The target is a PAAR domain-containing protein from Pseudomonas. The site is a patch of loops where exposed aromatic side chains and methionines lie beside polar and charged residues.

Target sequence: MNEGYFIGQGDKTTCGGKVLDGDGKVNMFGLQHAREGDRVSCGKDGNTYQIRGGIGHMVSHGRHMAGTLDSHSTCPCKARLIPSVFWVTYKNADPAPQASRVAQLA

Starting binder, a nanobody: QVQLQESGGGLVQAGGSLRLSCAASGYPVSDLDTGWYRQAPGKEREFVAAISYSGRTGYADSVKGRFTISRDNAKNTVYLQMNSLKPEDTAVYYCAAFDPSRSPLLYWGQGTQVTVSS

All structures and binding outcomes here were computed, and none was measured.

In the starting model, the binder's Y37, F47, A50, A96 and L106 surrounded target F29, while its F47, A50 and S52 met target W87. Binder D33 hydrogen-bonded to target T89, and the CDR3 loop reached target M58 and K91. Each design was made from the best one so far, the incumbent, and compared with it.

## Design 1: S54P/L106I

The binder received S54P/L106I, and predicted binding declined. In CDR2, position 54 only grazed target E3 as either residue. In CDR3, leucine had rested against target N27 and F29, whereas isoleucine met target L105 instead. Hydrogen bonds from binder Y53 to target E3 and binder P100 to target K91 also disappeared. Either mutation could have been responsible, and neither was kept.

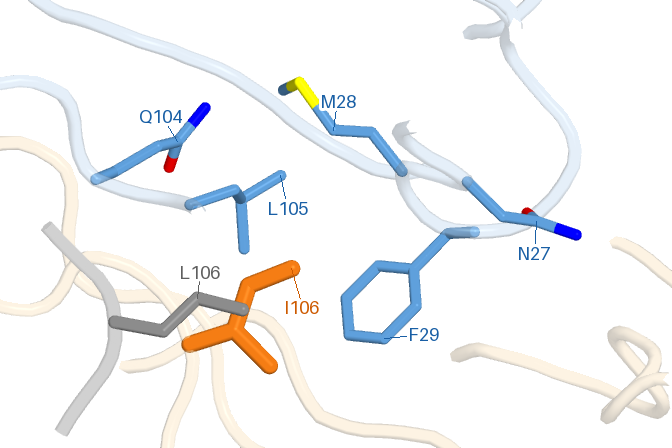
L106I near target N27, F29 and L105, with the old side chain gray, the new one orange and target residues blue. These views use one predicted model apiece and draw its polar contacts as dashes; the text counts only contacts that most of the models share.

## Design 2: A96I

The A96I variant was predicted to engage the target less strongly than the incumbent. This residue at the base of CDR3 touched target F29 before and after, so the extra hydrophobic bulk found no new partner. Binder R56 also lost target F86, perhaps because the branched side chain nudged the fit.

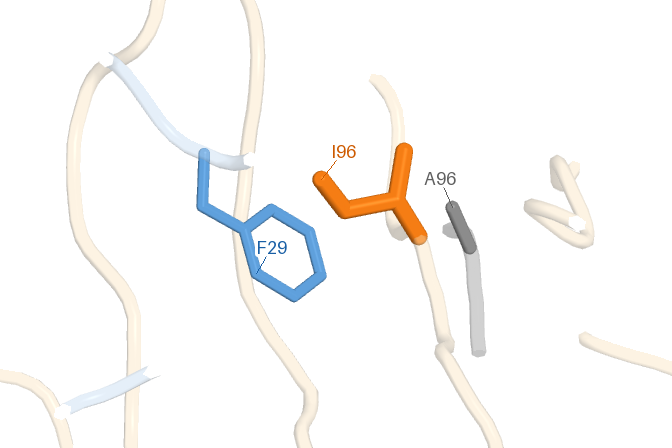
A96I beside target F29.

## Design 3: G35K

Introducing G35K brought a large decline in predicted binding. This CDR1 glycine had just brushed target F29, and with lysine the binder could not be placed reliably. A long, charged side chain probably had too little room beside the aromatic ring.

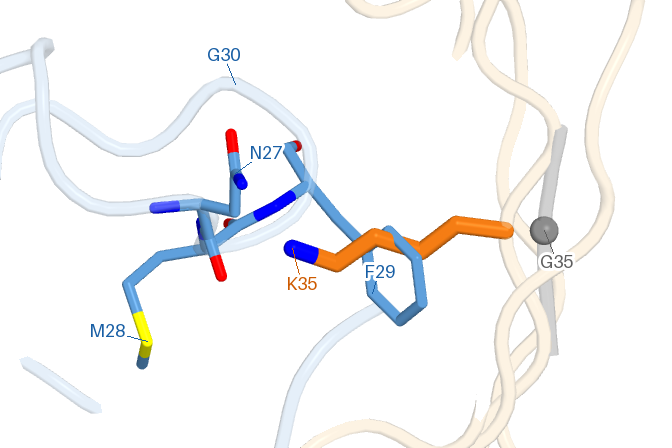
G35K laid onto the incumbent's pose, with target N27, M28, F29 and G30.

## Design 4: D33E/P104Y

With D33E/P104Y, modelled engagement improved, making this the new incumbent. In CDR1, the longer glutamate kept aspartate's hydrogen bonding to target T89, backbone included, and leaned on T89 instead of V88. In CDR3, proline had touched only target M58, while tyrosine spread across M28, M58, V59, S60 and M65 and hydrogen-bonded to the V59 backbone. Since the mutations arrived together, this design could not divide the credit.

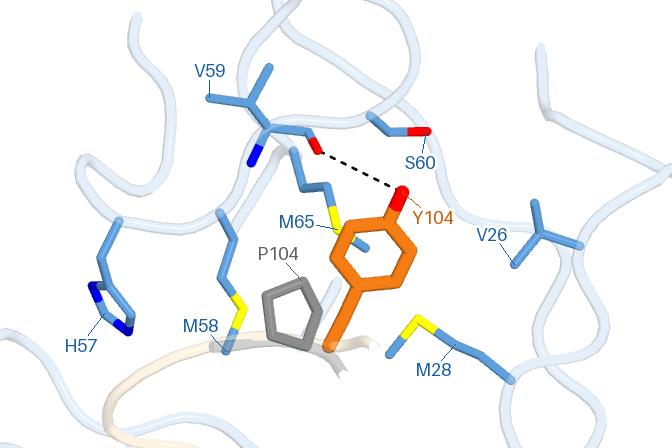
P104Y among target M28, M58, V59, S60 and M65.

## Design 5: D99I

The next change was D99I, and the predicted outcome was an improvement. Neither side chain at this CDR3 position did more than skim target M58. Nearby, however, binder S101 gained hydrogen bonds to target D94, and binder R102 formed a salt bridge with it. Removing a negative charge may have reshaped the loop or eased its approach to that acidic residue. D99I joined D33E/P104Y in the incumbent.

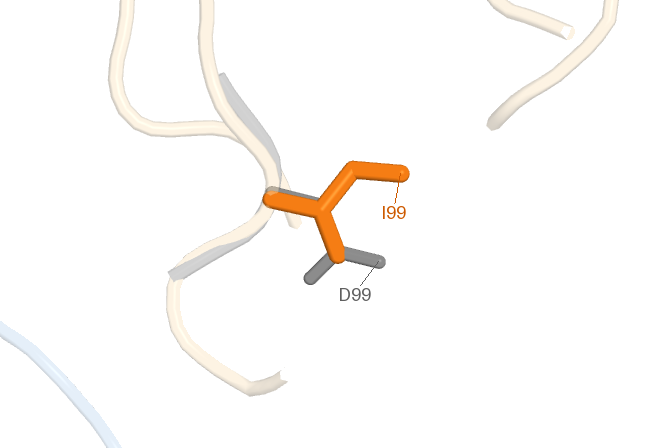
D99I, with no target residue close enough to be drawn.

## Design 6: G35Y

The G35Y variant was computed to bind far less strongly than the incumbent. Tyrosine pressed against target F29 and V88, where glycine had made almost no contact. But binder Y37, F47 and A50 lost their packing with target N27, G30 and F29, respectively, suggesting that the ring wedged the surfaces apart.

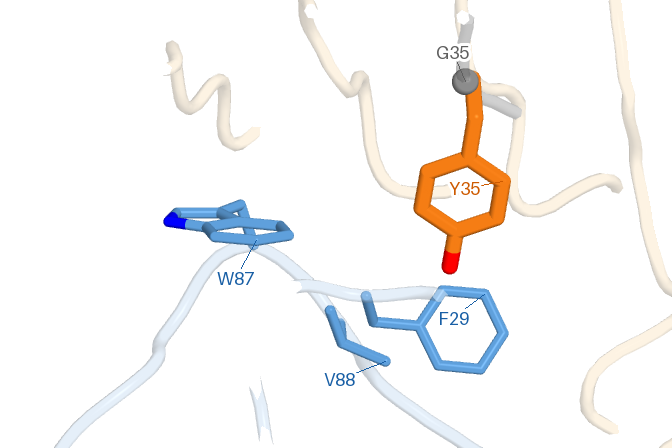
G35Y beside target F29, W87 and V88.

## Design 7: S101T

Introducing S101T gave no real shift in predicted binding, so the incumbent stayed. Threonine preserved this CDR3 residue's contact with target K91 and its backbone hydrogen bond to target D94. Serine's other hydrogen bond to D94 gave way to simple packing, an apparently affordable exchange.

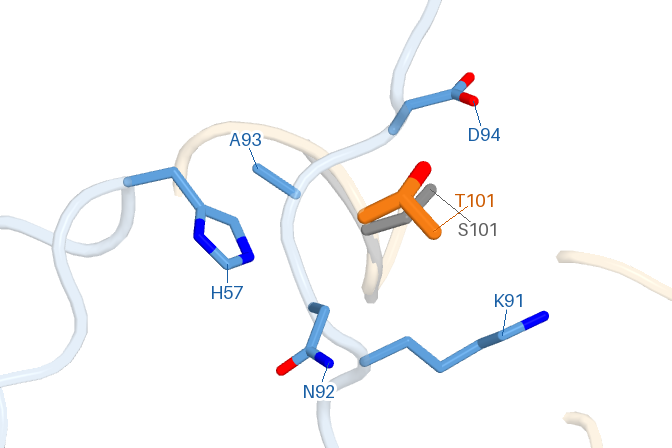
S101T near target H57, K91 and D94.

## Design 8: S52W/G58T

With S52W/G58T, modelled engagement was greatly reduced. Both CDR2 positions had faced target W87, the serine lying against it and the glycine scarcely reaching it. The variant had no dependable pose. Crowding around the target's tryptophan was plausible, but could not be pinned on either mutation.

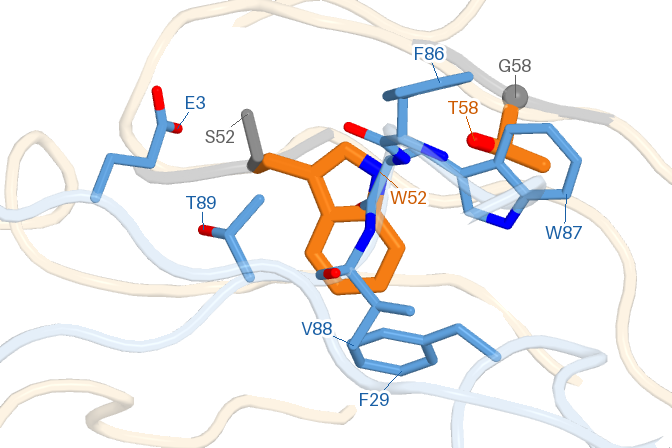
S52W/G58T laid onto the incumbent's pose, near target F86, W87 and V88.

## Design 9: S103D

The binder was given S103D, and predicted binding was essentially unchanged. Serine and aspartate both sat in CDR3 at the fringe of target H57 and M58, where the new charge could probably remain in water. The mutation was not carried forward.

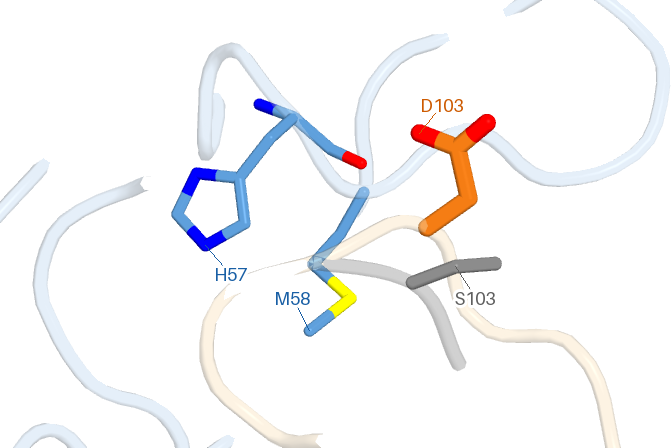
S103D beside target H57 and M58.

## Design 10: E33W

The E33W variant was predicted to hold the target far more weakly than the incumbent. Tryptophan gave up glutamate's hydrogen bonds to target T89, instead touching F29 and V88 and bonding to the W87 backbone. The pose shifted, and binder Y37 lost its grip on target N27 and F29. The new hydrophobic contacts apparently could not repay those losses.

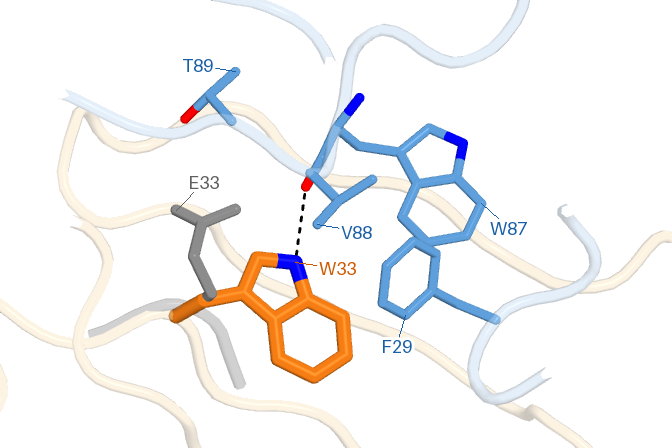
E33W among target F29, W87, V88 and T89.

## Design 11: Y53Q/F98I

Introducing Y53Q/F98I produced a steep fall in predicted binding. In CDR2, glutamine kept contact with target K91 and added a hydrogen bond to it, but lost tyrosine's contact with target E3. In CDR3, isoleucine retained target F29 and gained M28 while losing F6 and V88. Aromatic rings may span these gaps better, though neither mutation was tested alone.

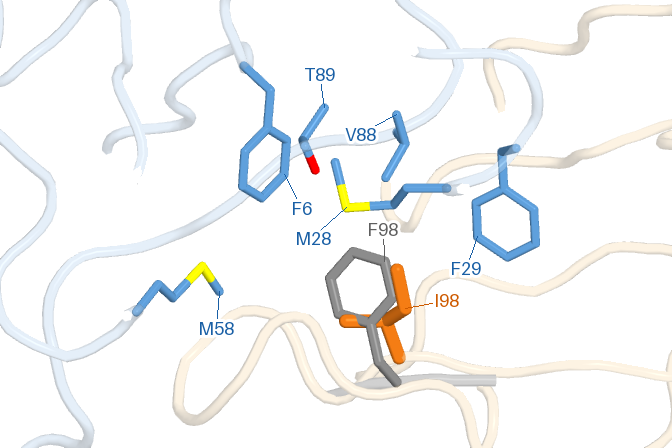
F98I among target F6, M28, F29 and V88.

## Design 12: G58L

Under G58L, modelled engagement dropped far below the incumbent's. Glycine had sat at the edge of target W87, and leucine left no trustworthy complex to inspect. Hydrophobic side chains often suit tryptophan, so the problem may have been space, or a backbone shape that needed glycine.

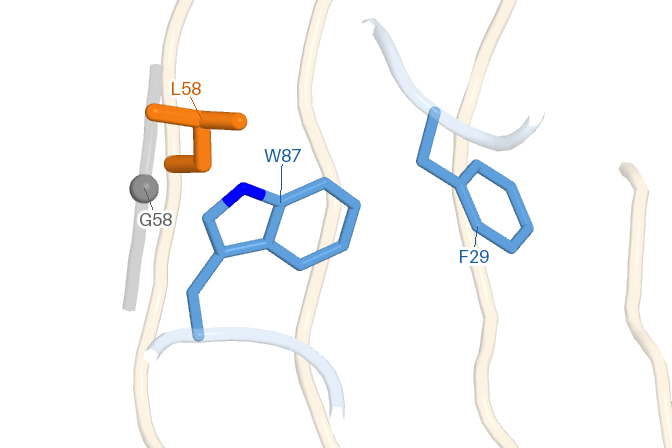
G58L near target F29 and W87.

## Design 13: G58R

The same position was changed by G58R, and the result was a large predicted decline. Arginine can stack on an aromatic ring, but glycine's faint contact with target W87 was replaced by no convincing binding arrangement. Similar results from charged and hydrophobic residues pointed toward a geometric constraint.

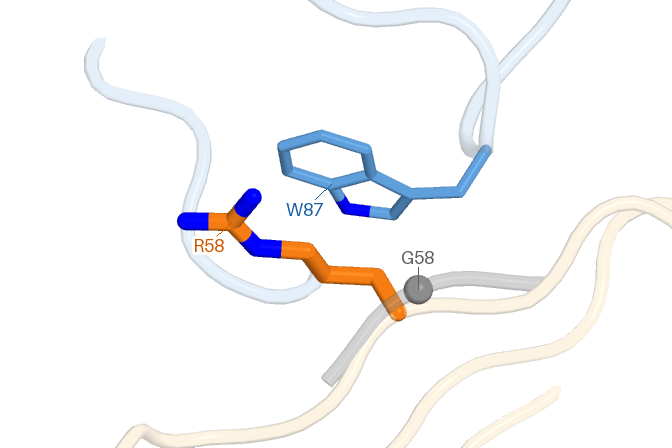
G58R beside target W87.

## Design 14: S103W

The S103W variant was expected to engage the target much less strongly than the incumbent. Tryptophan settled against target M58, which serine had hardly reached. Meanwhile, binder S101 lost its packing with target K91, and binder Y104 with target V26. Since aspartate had been tolerated here, the bulky ring may have disturbed CDR3.

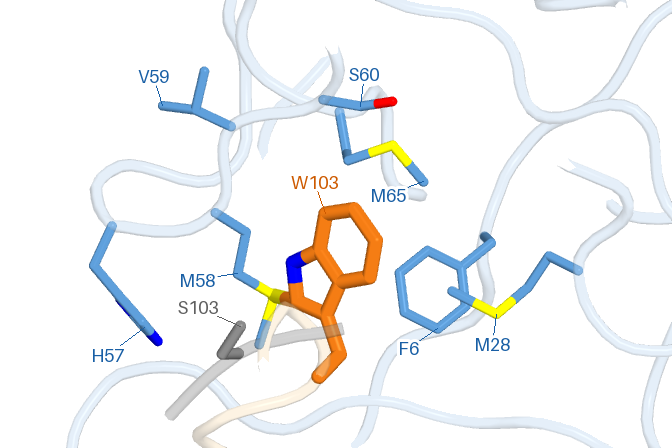
S103W near target M28, H57, M58 and M65.

## Design 15: G58K

Introducing G58K sharply lowered predicted binding. Lysine made fuller contact with target W87 than glycine had, but binder A50 lost W87 and binder F47 lost target G30. The added side chain seemed to displace its neighbours, consistent with the other substitutions here.

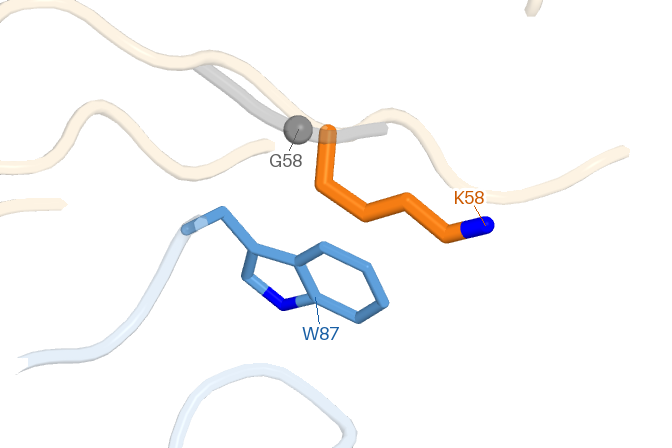
G58K beside target W87.

## Design 16: S101D/Y104F

With S101D/Y104F, modelled engagement was comparable to that of the incumbent, which stayed. Aspartate still touched target K91 but lost the hydrogen bonds to target D94, and binder R102 lost its salt bridge. Phenylalanine, lacking tyrosine's hydroxyl, retained only target M28 and M65. The contacts did not explain why these losses cost so little.

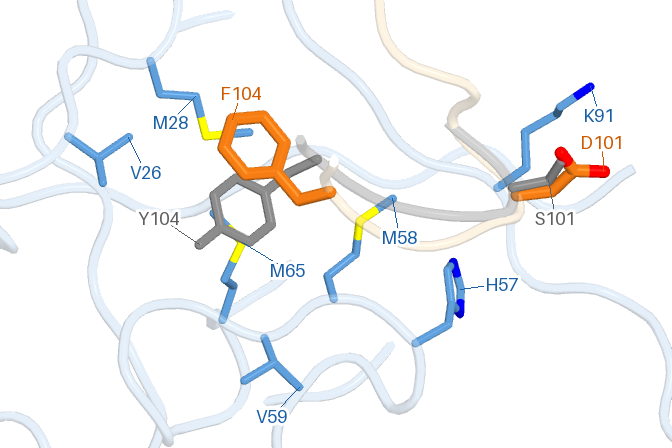
S101D/Y104F near target M28, M58, M65 and K91.

## Design 17: Y104P

The mutation Y104P restored the starting residue, and predicted binding improved. Proline touched just target M58 and M65, giving up tyrosine's broad footprint and its bond to the V59 backbone. Elsewhere, binder Y37 gained a hydrogen bond to the target N27 backbone, and binder F98 reached target M28. Proline's rigidity may have seated CDR3 better. This became the incumbent, retaining D33E/D99I.

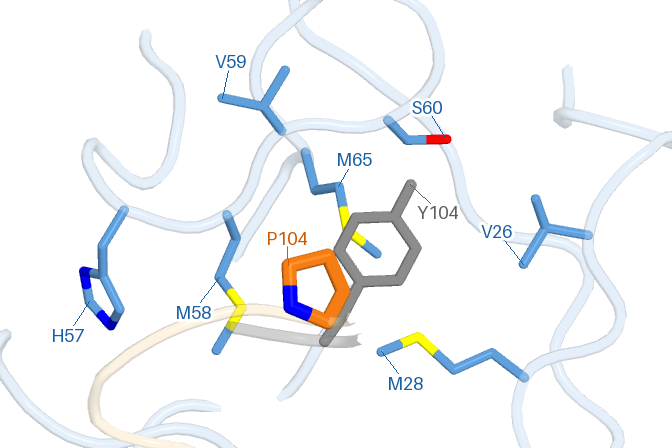
Y104P among target M28, M58, V59 and M65.

## Design 18: G35V/I51E

The G35V/I51E variant was predicted to bind less strongly than the incumbent. Valine met target F29 more fully than glycine had, while position 51 in CDR2 remained marginal to target W87. Binder Y37 lost its packing against target F29, and binder D31 its salt bridge to target K91. Crowding at position 35 would fit the earlier results, but the new glutamate may also have contributed.

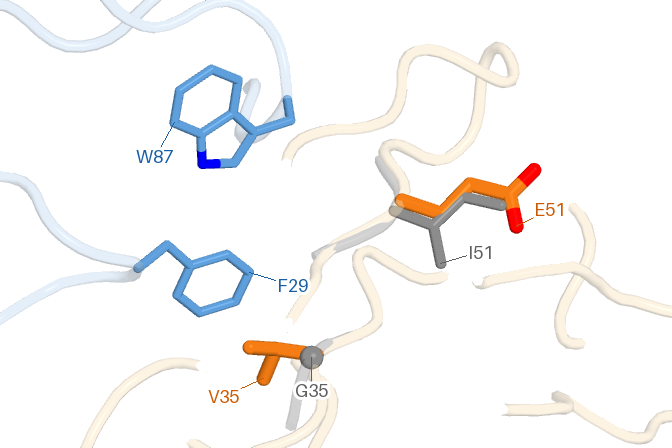
G35V/I51E near target F29 and W87.

## What the predictions favor

The best overall was design 17, predicted to bind far better than the start while differing only by D33E/D99I.

Final sequence: QVQLQESGGGLVQAGGSLRLSCAASGYPVSDLETGWYRQAPGKEREFVAAISYSGRTGYADSVKGRFTISRDNAKNTVYLQMNSLKPEDTAVYYCAAFIPSRSPLLYWGQGTQVTVSS

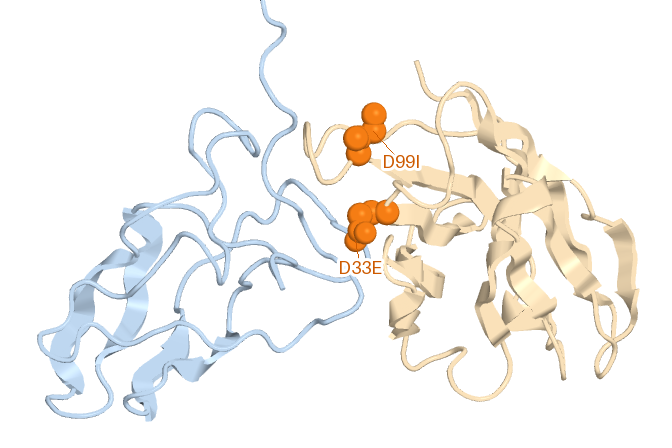
The final complex, with the target pale blue, the binder pale orange and the D33E/D99I side chains as orange spheres.

The confidently modelled final interface centred on target F29 and W87. Binder Y37, F47, A50, F98 and L106 enclosed the first, and F47, A50 and S52 met the second. The predictions favor aromatic and hydrophobic walls around these rings, with small residues leaving room for them: glycine at binder positions 35 and 58, and alanine at 96.

Around that core, they favor polar partners. Binder E33 bonded to target T89, although D33E was never tested alone. Binder D31 paired with target K91, and binder R56 with target E3. In CDR3, isoleucine was preferred over aspartate at 99, and proline over tyrosine at 104. Binder S101 and R102 reached target D94, though those bonds were dispensable in one variant.

The predictions argue against adding side chains at binder positions 35 and 58, placing tryptophan at 33 or 103, or removing the rings at 53 and 98 together. On this target, they favor preserving the fit of neighbouring residues over enlarging one side chain to touch more surface.